Designing a minibinder against a sigma-70 family protein

The target is an RNA polymerase sigma factor of the sigma-70 family, from Oscillospiraceae.

Target sequence: MGKSFLKLYDKYFDDVYRYIYFKTGNKWEADDLVSETFRKAYEKYKYLRGEPKPWIMAIARNTVIDFYRSKKNFAPMSDNEIDDLAYNYPIEEIFEKEEELTYLKQSLKSLNKEELEIINLRYFSDMKYNEIGKLLGKSENAIKTKAMRIHRKLGQVIQKLMEE

Starting binder: MSFEELIEEAMDLLEENGIDTKLLKALVSSAGDDPSRAFRHLVFIMLIFGIEFPPGSDDFMDDEREFFEEFRREDRRDRRRRRRRRR

Co-folded model of the target and the binder:
Amino acid sequence: MGKSFLKLYDKYFDDVYRYIYFKTGNKWEADDLVSETFRKAYEKYKYLRGEPKPWIMAIARNTVIDFYRSKKNFAPMSDNEIDDLAYNYPIEEIFEKEEELTYLKQSLKSLNKEELEIINLRYFSDMKYNEIGKLLGKSENAIKTKAMRIHRKLGQVIQKLMEE
Amino acid sequence: MSFEELIEEAMDLLEENGIDTKLLKALVSSAGDDPSRAFRHLVFIMLIFGIEFPPGSDDFMDDEREFFEEFRREDRRDRRRRRRRRR
């Protein structure tokens, strides 16, 4: 048990950090919430029975929700309502400052918060669509349908930008 | 086949299809030292630009193959409708 938690920490630190950073848009808040996420994970590690990645990512999501509920003084809202508000997409920082990515970055601005989260989880956190569904409380098919429409939308926006 | 080999084949295929080499290097570097994530970034671009996946990548394709097949079905239906309208 002792070395197993350190392996989980090492394997998933970057995924947790990326997720929280995209939720907060703030490096200082992200650093604090990542630390809190792994502290909570350590305390609960003995109860882990399933796949580690969706488990740790759920702790991360709940840590962000708790932060916004208590420190941002949101009214009594559901976890999903707070989760929707806790997204401050730093699109310009998703990819480093490469001018060649301009059309891609502009196309991402066409997405709403939920769409950006799905793309971020799939491509930057390398989560499978069934795992994303479990995290967001939606069926795998609902996530796949949204993802397919997101890819179609991005392709259309990029094509229009390049024609101008 | 390894992720490193898939990345090389994907970059070659994207370059053959007109995607700039500097863009491809930026996308791979944005994944840090994680080959799986680097490949995932390239798959994202292939889907968006409608570029075929590398040969032998099927074991590494999850749902993206399904999306690509659906996009091909839509394109075939659209071409048939355009031909019928011209007639």

All structures and outcomes here are computed from models of the interface, not measured.

Q: What happens when the binder swaps I to R at position 45 and E to L at position 70?

A: Predicted affinity decreases sharply, so the starting design remains the template. Binder I45 grazes target L104, and binder E70 rests on target M148. The variant has no reliable docked structure, leaving the cause open, though arginine's charge may suit that greasy spot poorly.

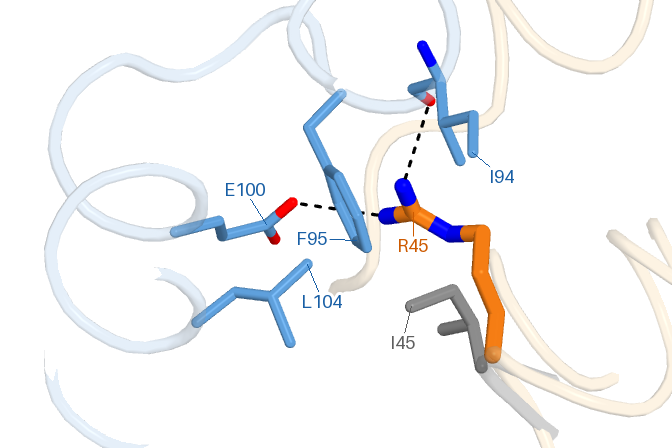
I to R at position 45 near target F95, E100 and L104, with the old side chain gray, the new one orange and target residues blue. In every panel, a dashed line is a polar contact in that particular model; only those that persist from model to model count as bonds in the text.

Q: What about R to Y at position 40 and F to A at position 44?

A: This pair is predicted to be very harmful, and no convincing complex emerges. Binder R40 forms a salt bridge with target D126, while binder F44 nestles among target I119, Y123, H151 and L154. Losing the charge, the ring or both could be responsible.

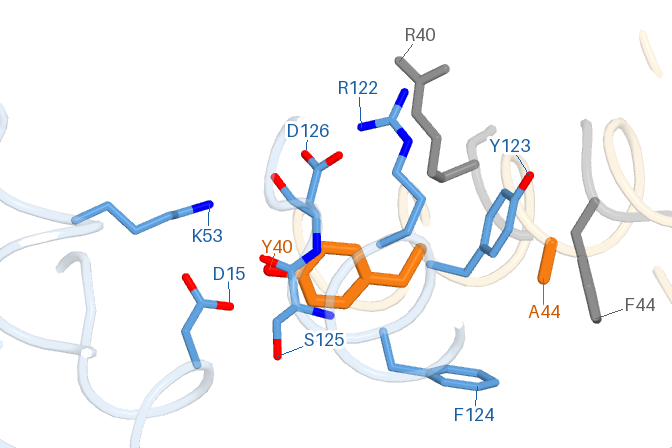
R to Y at position 40 and F to A at position 44, overlaid on the template's pose near target Y123 and D126.

Q: How do F to Y at position 44 and F to W at position 49 fare?

A: Predicted affinity decreases steeply, with no trustworthy placement of the binder. Tyrosine adds a hydroxyl to a largely nonpolar site, and tryptophan adds bulk where binder F49 meets target I158 and M162. Either might spoil the fit.

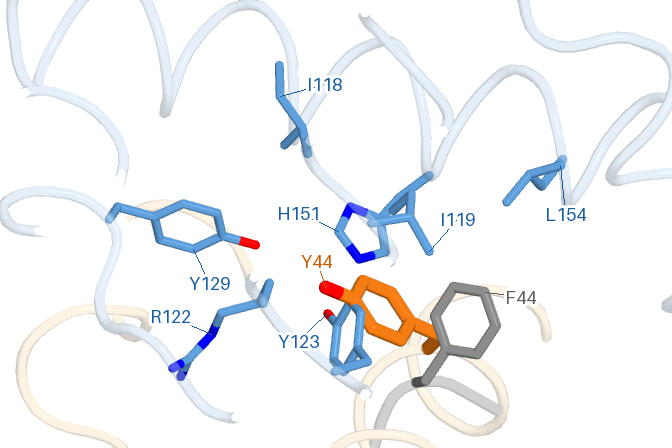
F to Y at position 44, overlaid on the template's pose near target I119, Y123, H151 and L154.

Q: What follows from S to K at position 36 and D to E at position 78?

A: Predicted affinity increases, and this becomes the template. Binder S36's hydrogen bond to target D126 gives way to a salt bridge from lysine. Position 78 has no steady contact before or after, but binder D75 gains a salt bridge to target R152. Neither swap can take the credit alone.

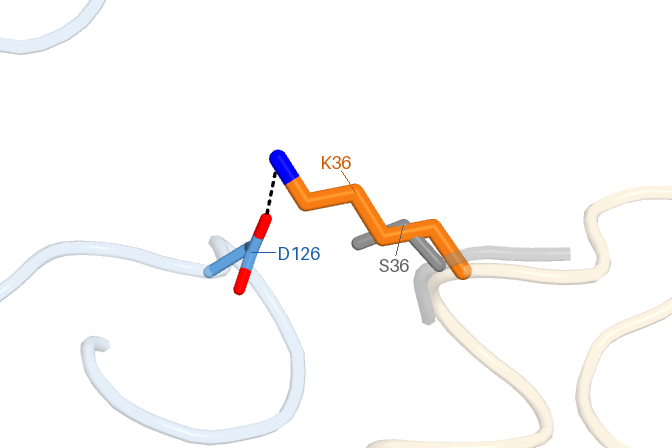
S to K at position 36 beside target D126.

Q: And V to I at position 43 with I to A at position 45?

A: The swaps are predicted to be harmless, but bring no gain, so the template stays. Binder position 43 loses a glancing touch with target Y123, and alanine at 45 no longer reaches target L104. Neither contact seems essential.

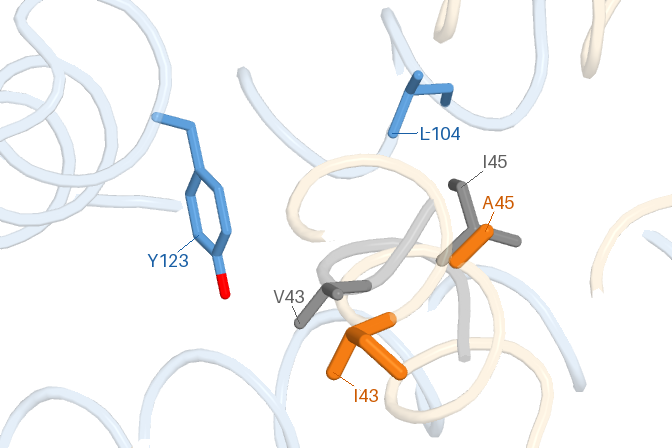
V to I at position 43 and I to A at position 45, with target L104 and Y123.

Q: What do L to S at position 47 and M to Y at position 61 do?

A: They are predicted to be very harmful, leaving the binding arrangement uncertain. Binder L47 leans on target H151, while binder M61 only brushes target R122. Small, polar serine may give up useful packing, or tyrosine may disturb the binder's loop.

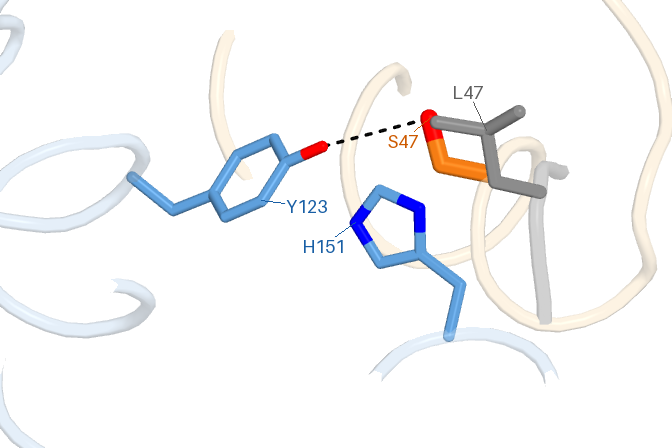
L to S at position 47 near target Y123 and H151.

Q: How about E to I at position 64 and F to V at position 67?

A: Predicted affinity decreases greatly, and the variant cannot be placed reliably. Binder E64 makes a salt bridge to target R122 and a hydrogen bond to target Y129, neither possible for an isoleucine side chain. Valine also shrinks the group lying against target Y129, A147 and M148. This trial cannot separate the effects.

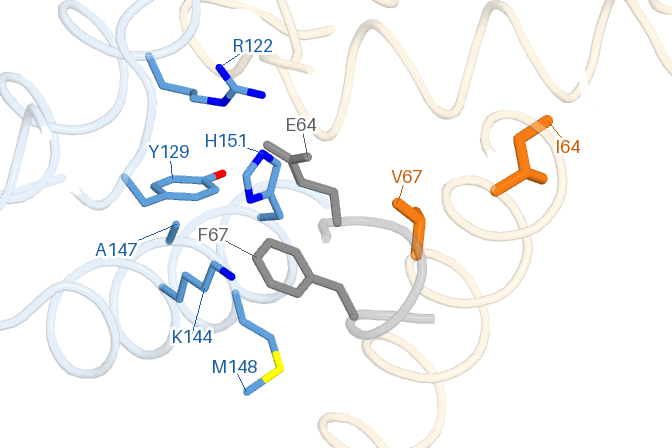
E to I at position 64 and F to V at position 67, overlaid on the template's pose near target R122, Y129 and M148.

Q: What about S to R at position 29 with F to V at position 67?

A: This combination is predicted to be helpful, and both swaps join the template. Where serine only skimmed target E96, binder R29 forms a salt bridge with target E98. Binder V67 keeps the ring's packing partners and adds target K144. Either may contribute, and the previous trial's loss now points toward the swap at 64.

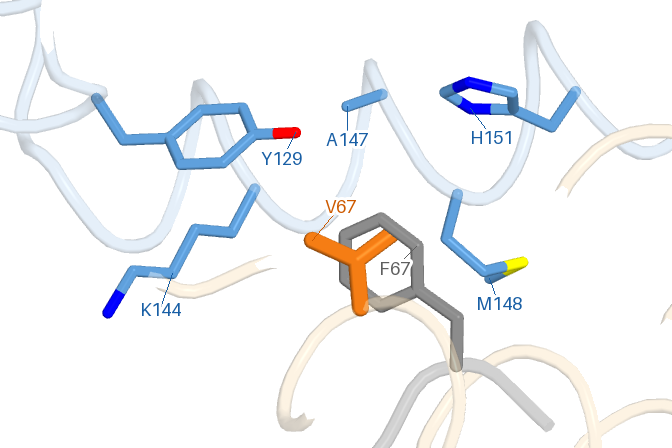
F to V at position 67 among target Y129, K144, A147 and M148.

Q: What comes of F to M at position 44 and D to E at position 63?

A: Predicted affinity decreases. Binder M44 keeps target Y123 but trades target I119, H151 and L154 for F95 and L104. In the binder's loop, the longer E63 loses aspartate's salt bridge to target K144 and lies against target R122, K128 and Y129. The template is unchanged.

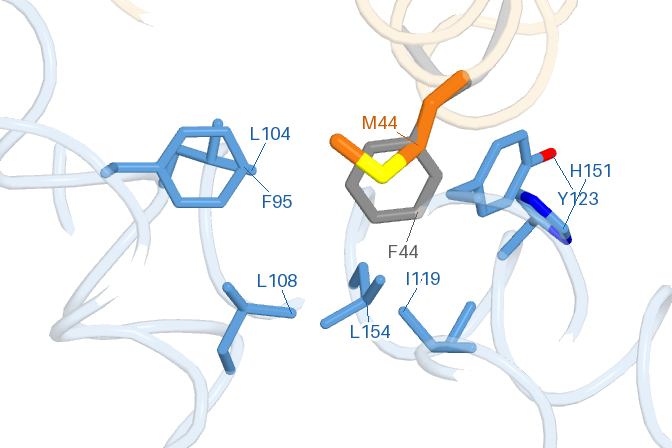
F to M at position 44 with target F95, L104, I119 and Y123.

Q: And F to M at position 44 with E to L at position 70?

A: Predicted affinity holds about level, and the template stays. Binder M44 retains only target Y123, while binder L70 touches target K144 and M148. Unless the swaps offset each other, both are tolerated, which shifts suspicion for earlier losses toward binder E63 and R45.

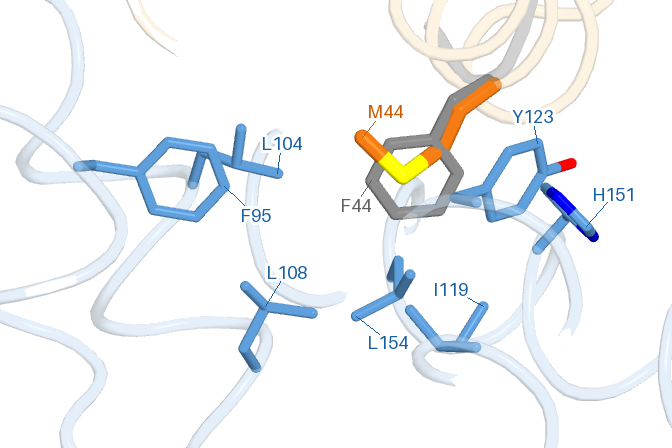
F to M at position 44 with target I119, Y123, H151 and L154.

Q: What is the effect of R to L at position 37 and F to Q at position 71?

A: The pair is predicted to be harmless, though it is not carried forward. Binder L37 replaces a like-charge encounter with target R18 by packing against target R18 and F124. Binder Q71 keeps the ring's neighbours, target H151 and R152, and adds a hydrogen bond to the histidine. These attractive-looking contacts yield no clear gain.

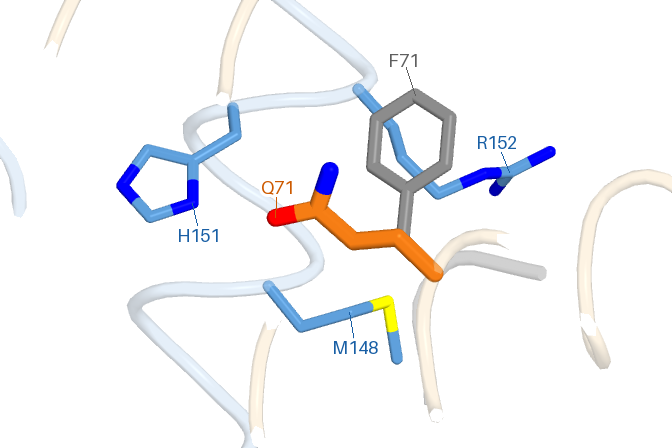
F to Q at position 71 beside target M148, H151 and R152.

Q: How do K to R at position 22 and D to E at position 63 turn out?

A: A large decrease in predicted affinity rules them out. Binder position 22 hardly reaches target E100 with either side chain. Binder E63 again loses the bridge to target K144, while staying near negatively charged target E140. Side-chain length probably matters here, even with the charge preserved.

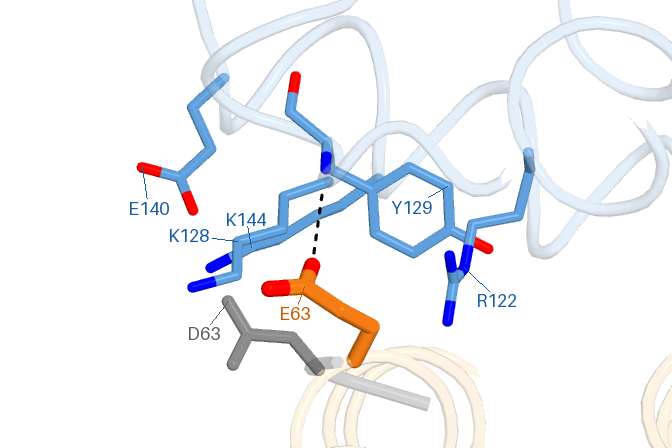
D to E at position 63 near target Y129, E140 and K144.

Q: What about K to Q at position 36 and I to L at position 45?

A: Predicted affinity is essentially unchanged, and the template stands. The binder loses its lysine's bridge to target D126 and its isoleucine's contact with target L104. That bridge thus seems dispensable, and may not explain the earlier gain.

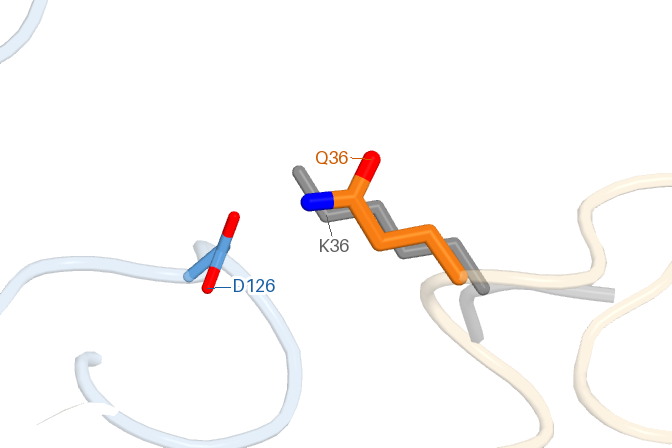
K to Q at position 36 beside target D126.

Q: What happens with D to G at position 62 and D to N at position 63?

A: These swaps are predicted to be very harmful and are dropped. Binder G62 loses aspartate's contact with target K128 and its hydrogen bond to the backbone of target Y129. Binder N63 hydrogen-bonds to target E140 instead of pairing with target K144. Lost charge and a floppier loop are both plausible causes.

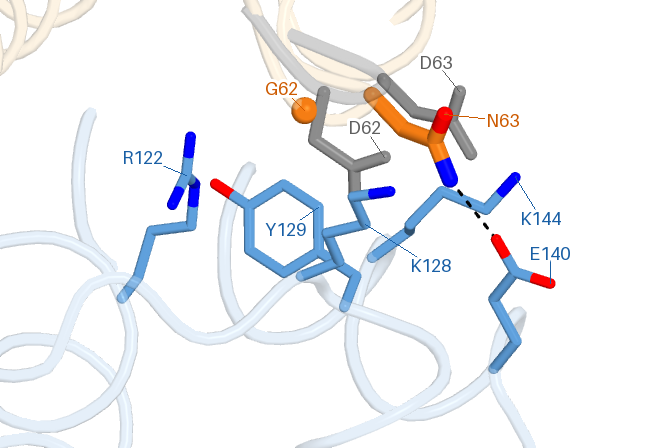
D to G at position 62 and D to N at position 63, with target K128, Y129, E140 and K144.

Q: How does F to M at position 44 combine with F to Q at position 71?

A: Together they are predicted to be harmless, without displacing the template. Binder M44 again keeps only target Y123, and binder Q71 again hydrogen-bonds to target H151. Neither position appears to require an aromatic ring.

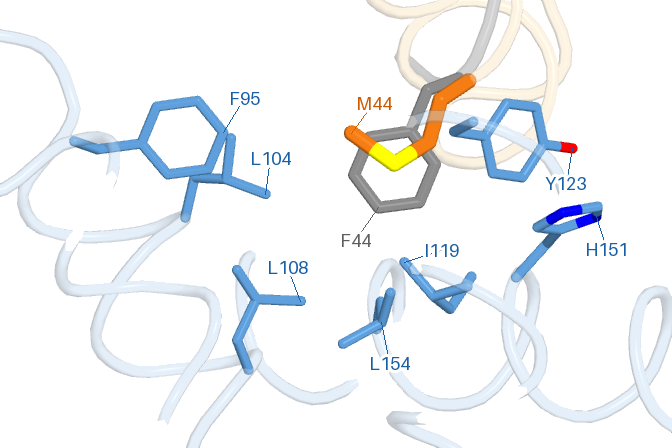
F to M at position 44 near target I119, Y123 and L154.

Q: What do D to Q at position 62 and E to D at position 74 bring?

A: Predicted affinity decreases, so neither is kept. Binder Q62 loses aspartate's hold on target K128 and Y129. Binder D74 stays against target M148 and gains a salt bridge to target R152, making the loop swap the likelier culprit.

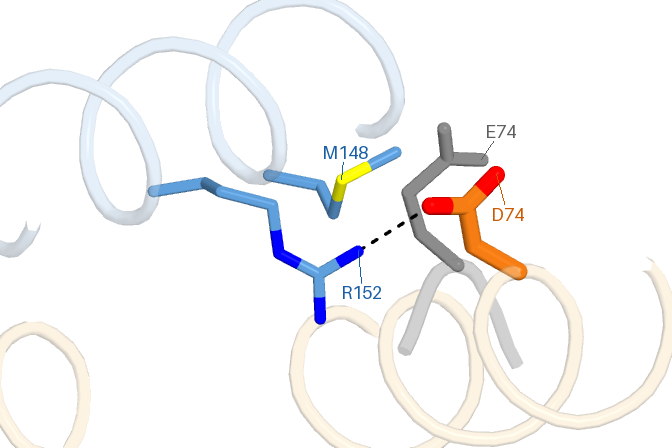
E to D at position 74 beside target M148 and R152.

The best design overall carries S to R at position 29, S to K at position 36, F to V at position 67 and D to E at position 78. Its predicted affinity is far above the starting binder's, and its interface is modelled with confidence.

Final binder: MSFEELIEEAMDLLEENGIDTKLLKALVRSAGDDPKRAFRHLVFIMLIFGIEFPPGSDDFMDDEREVFEEFRREDRRERRRRRRRRR

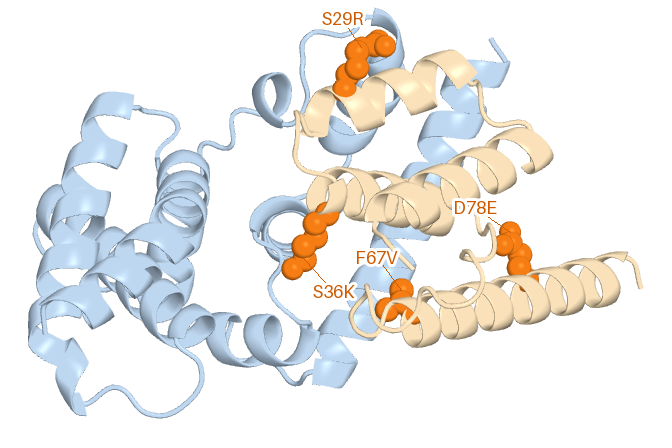
The final complex, with the target pale blue, the binder pale orange and side chains that differ from the start as orange spheres.

So what does this target want? The predictions favor a nonpolar binder helix face, with F44, L47, I48 and F49 covering target I119, Y123, H151, L154 and I158. Methionine is tolerated at binder position 44, whereas pairs containing alanine or tyrosine there fare badly. Valine suffices at 67, and glutamine at 71.

They also favor an acidic binder stretch: D62 against the backbone of target Y129, D63 paired with target K144, and E64 with target R122. Positive binder residues R29, K36 and R40 meet target E98 and D126, although K36 appears replaceable.

Because every swap comes with a partner, lessons about single positions remain inferences. Still, the predictions argue against lengthening binder D63, neutralizing positions 62 to 64, or placing arginine at 45 or serine at 47.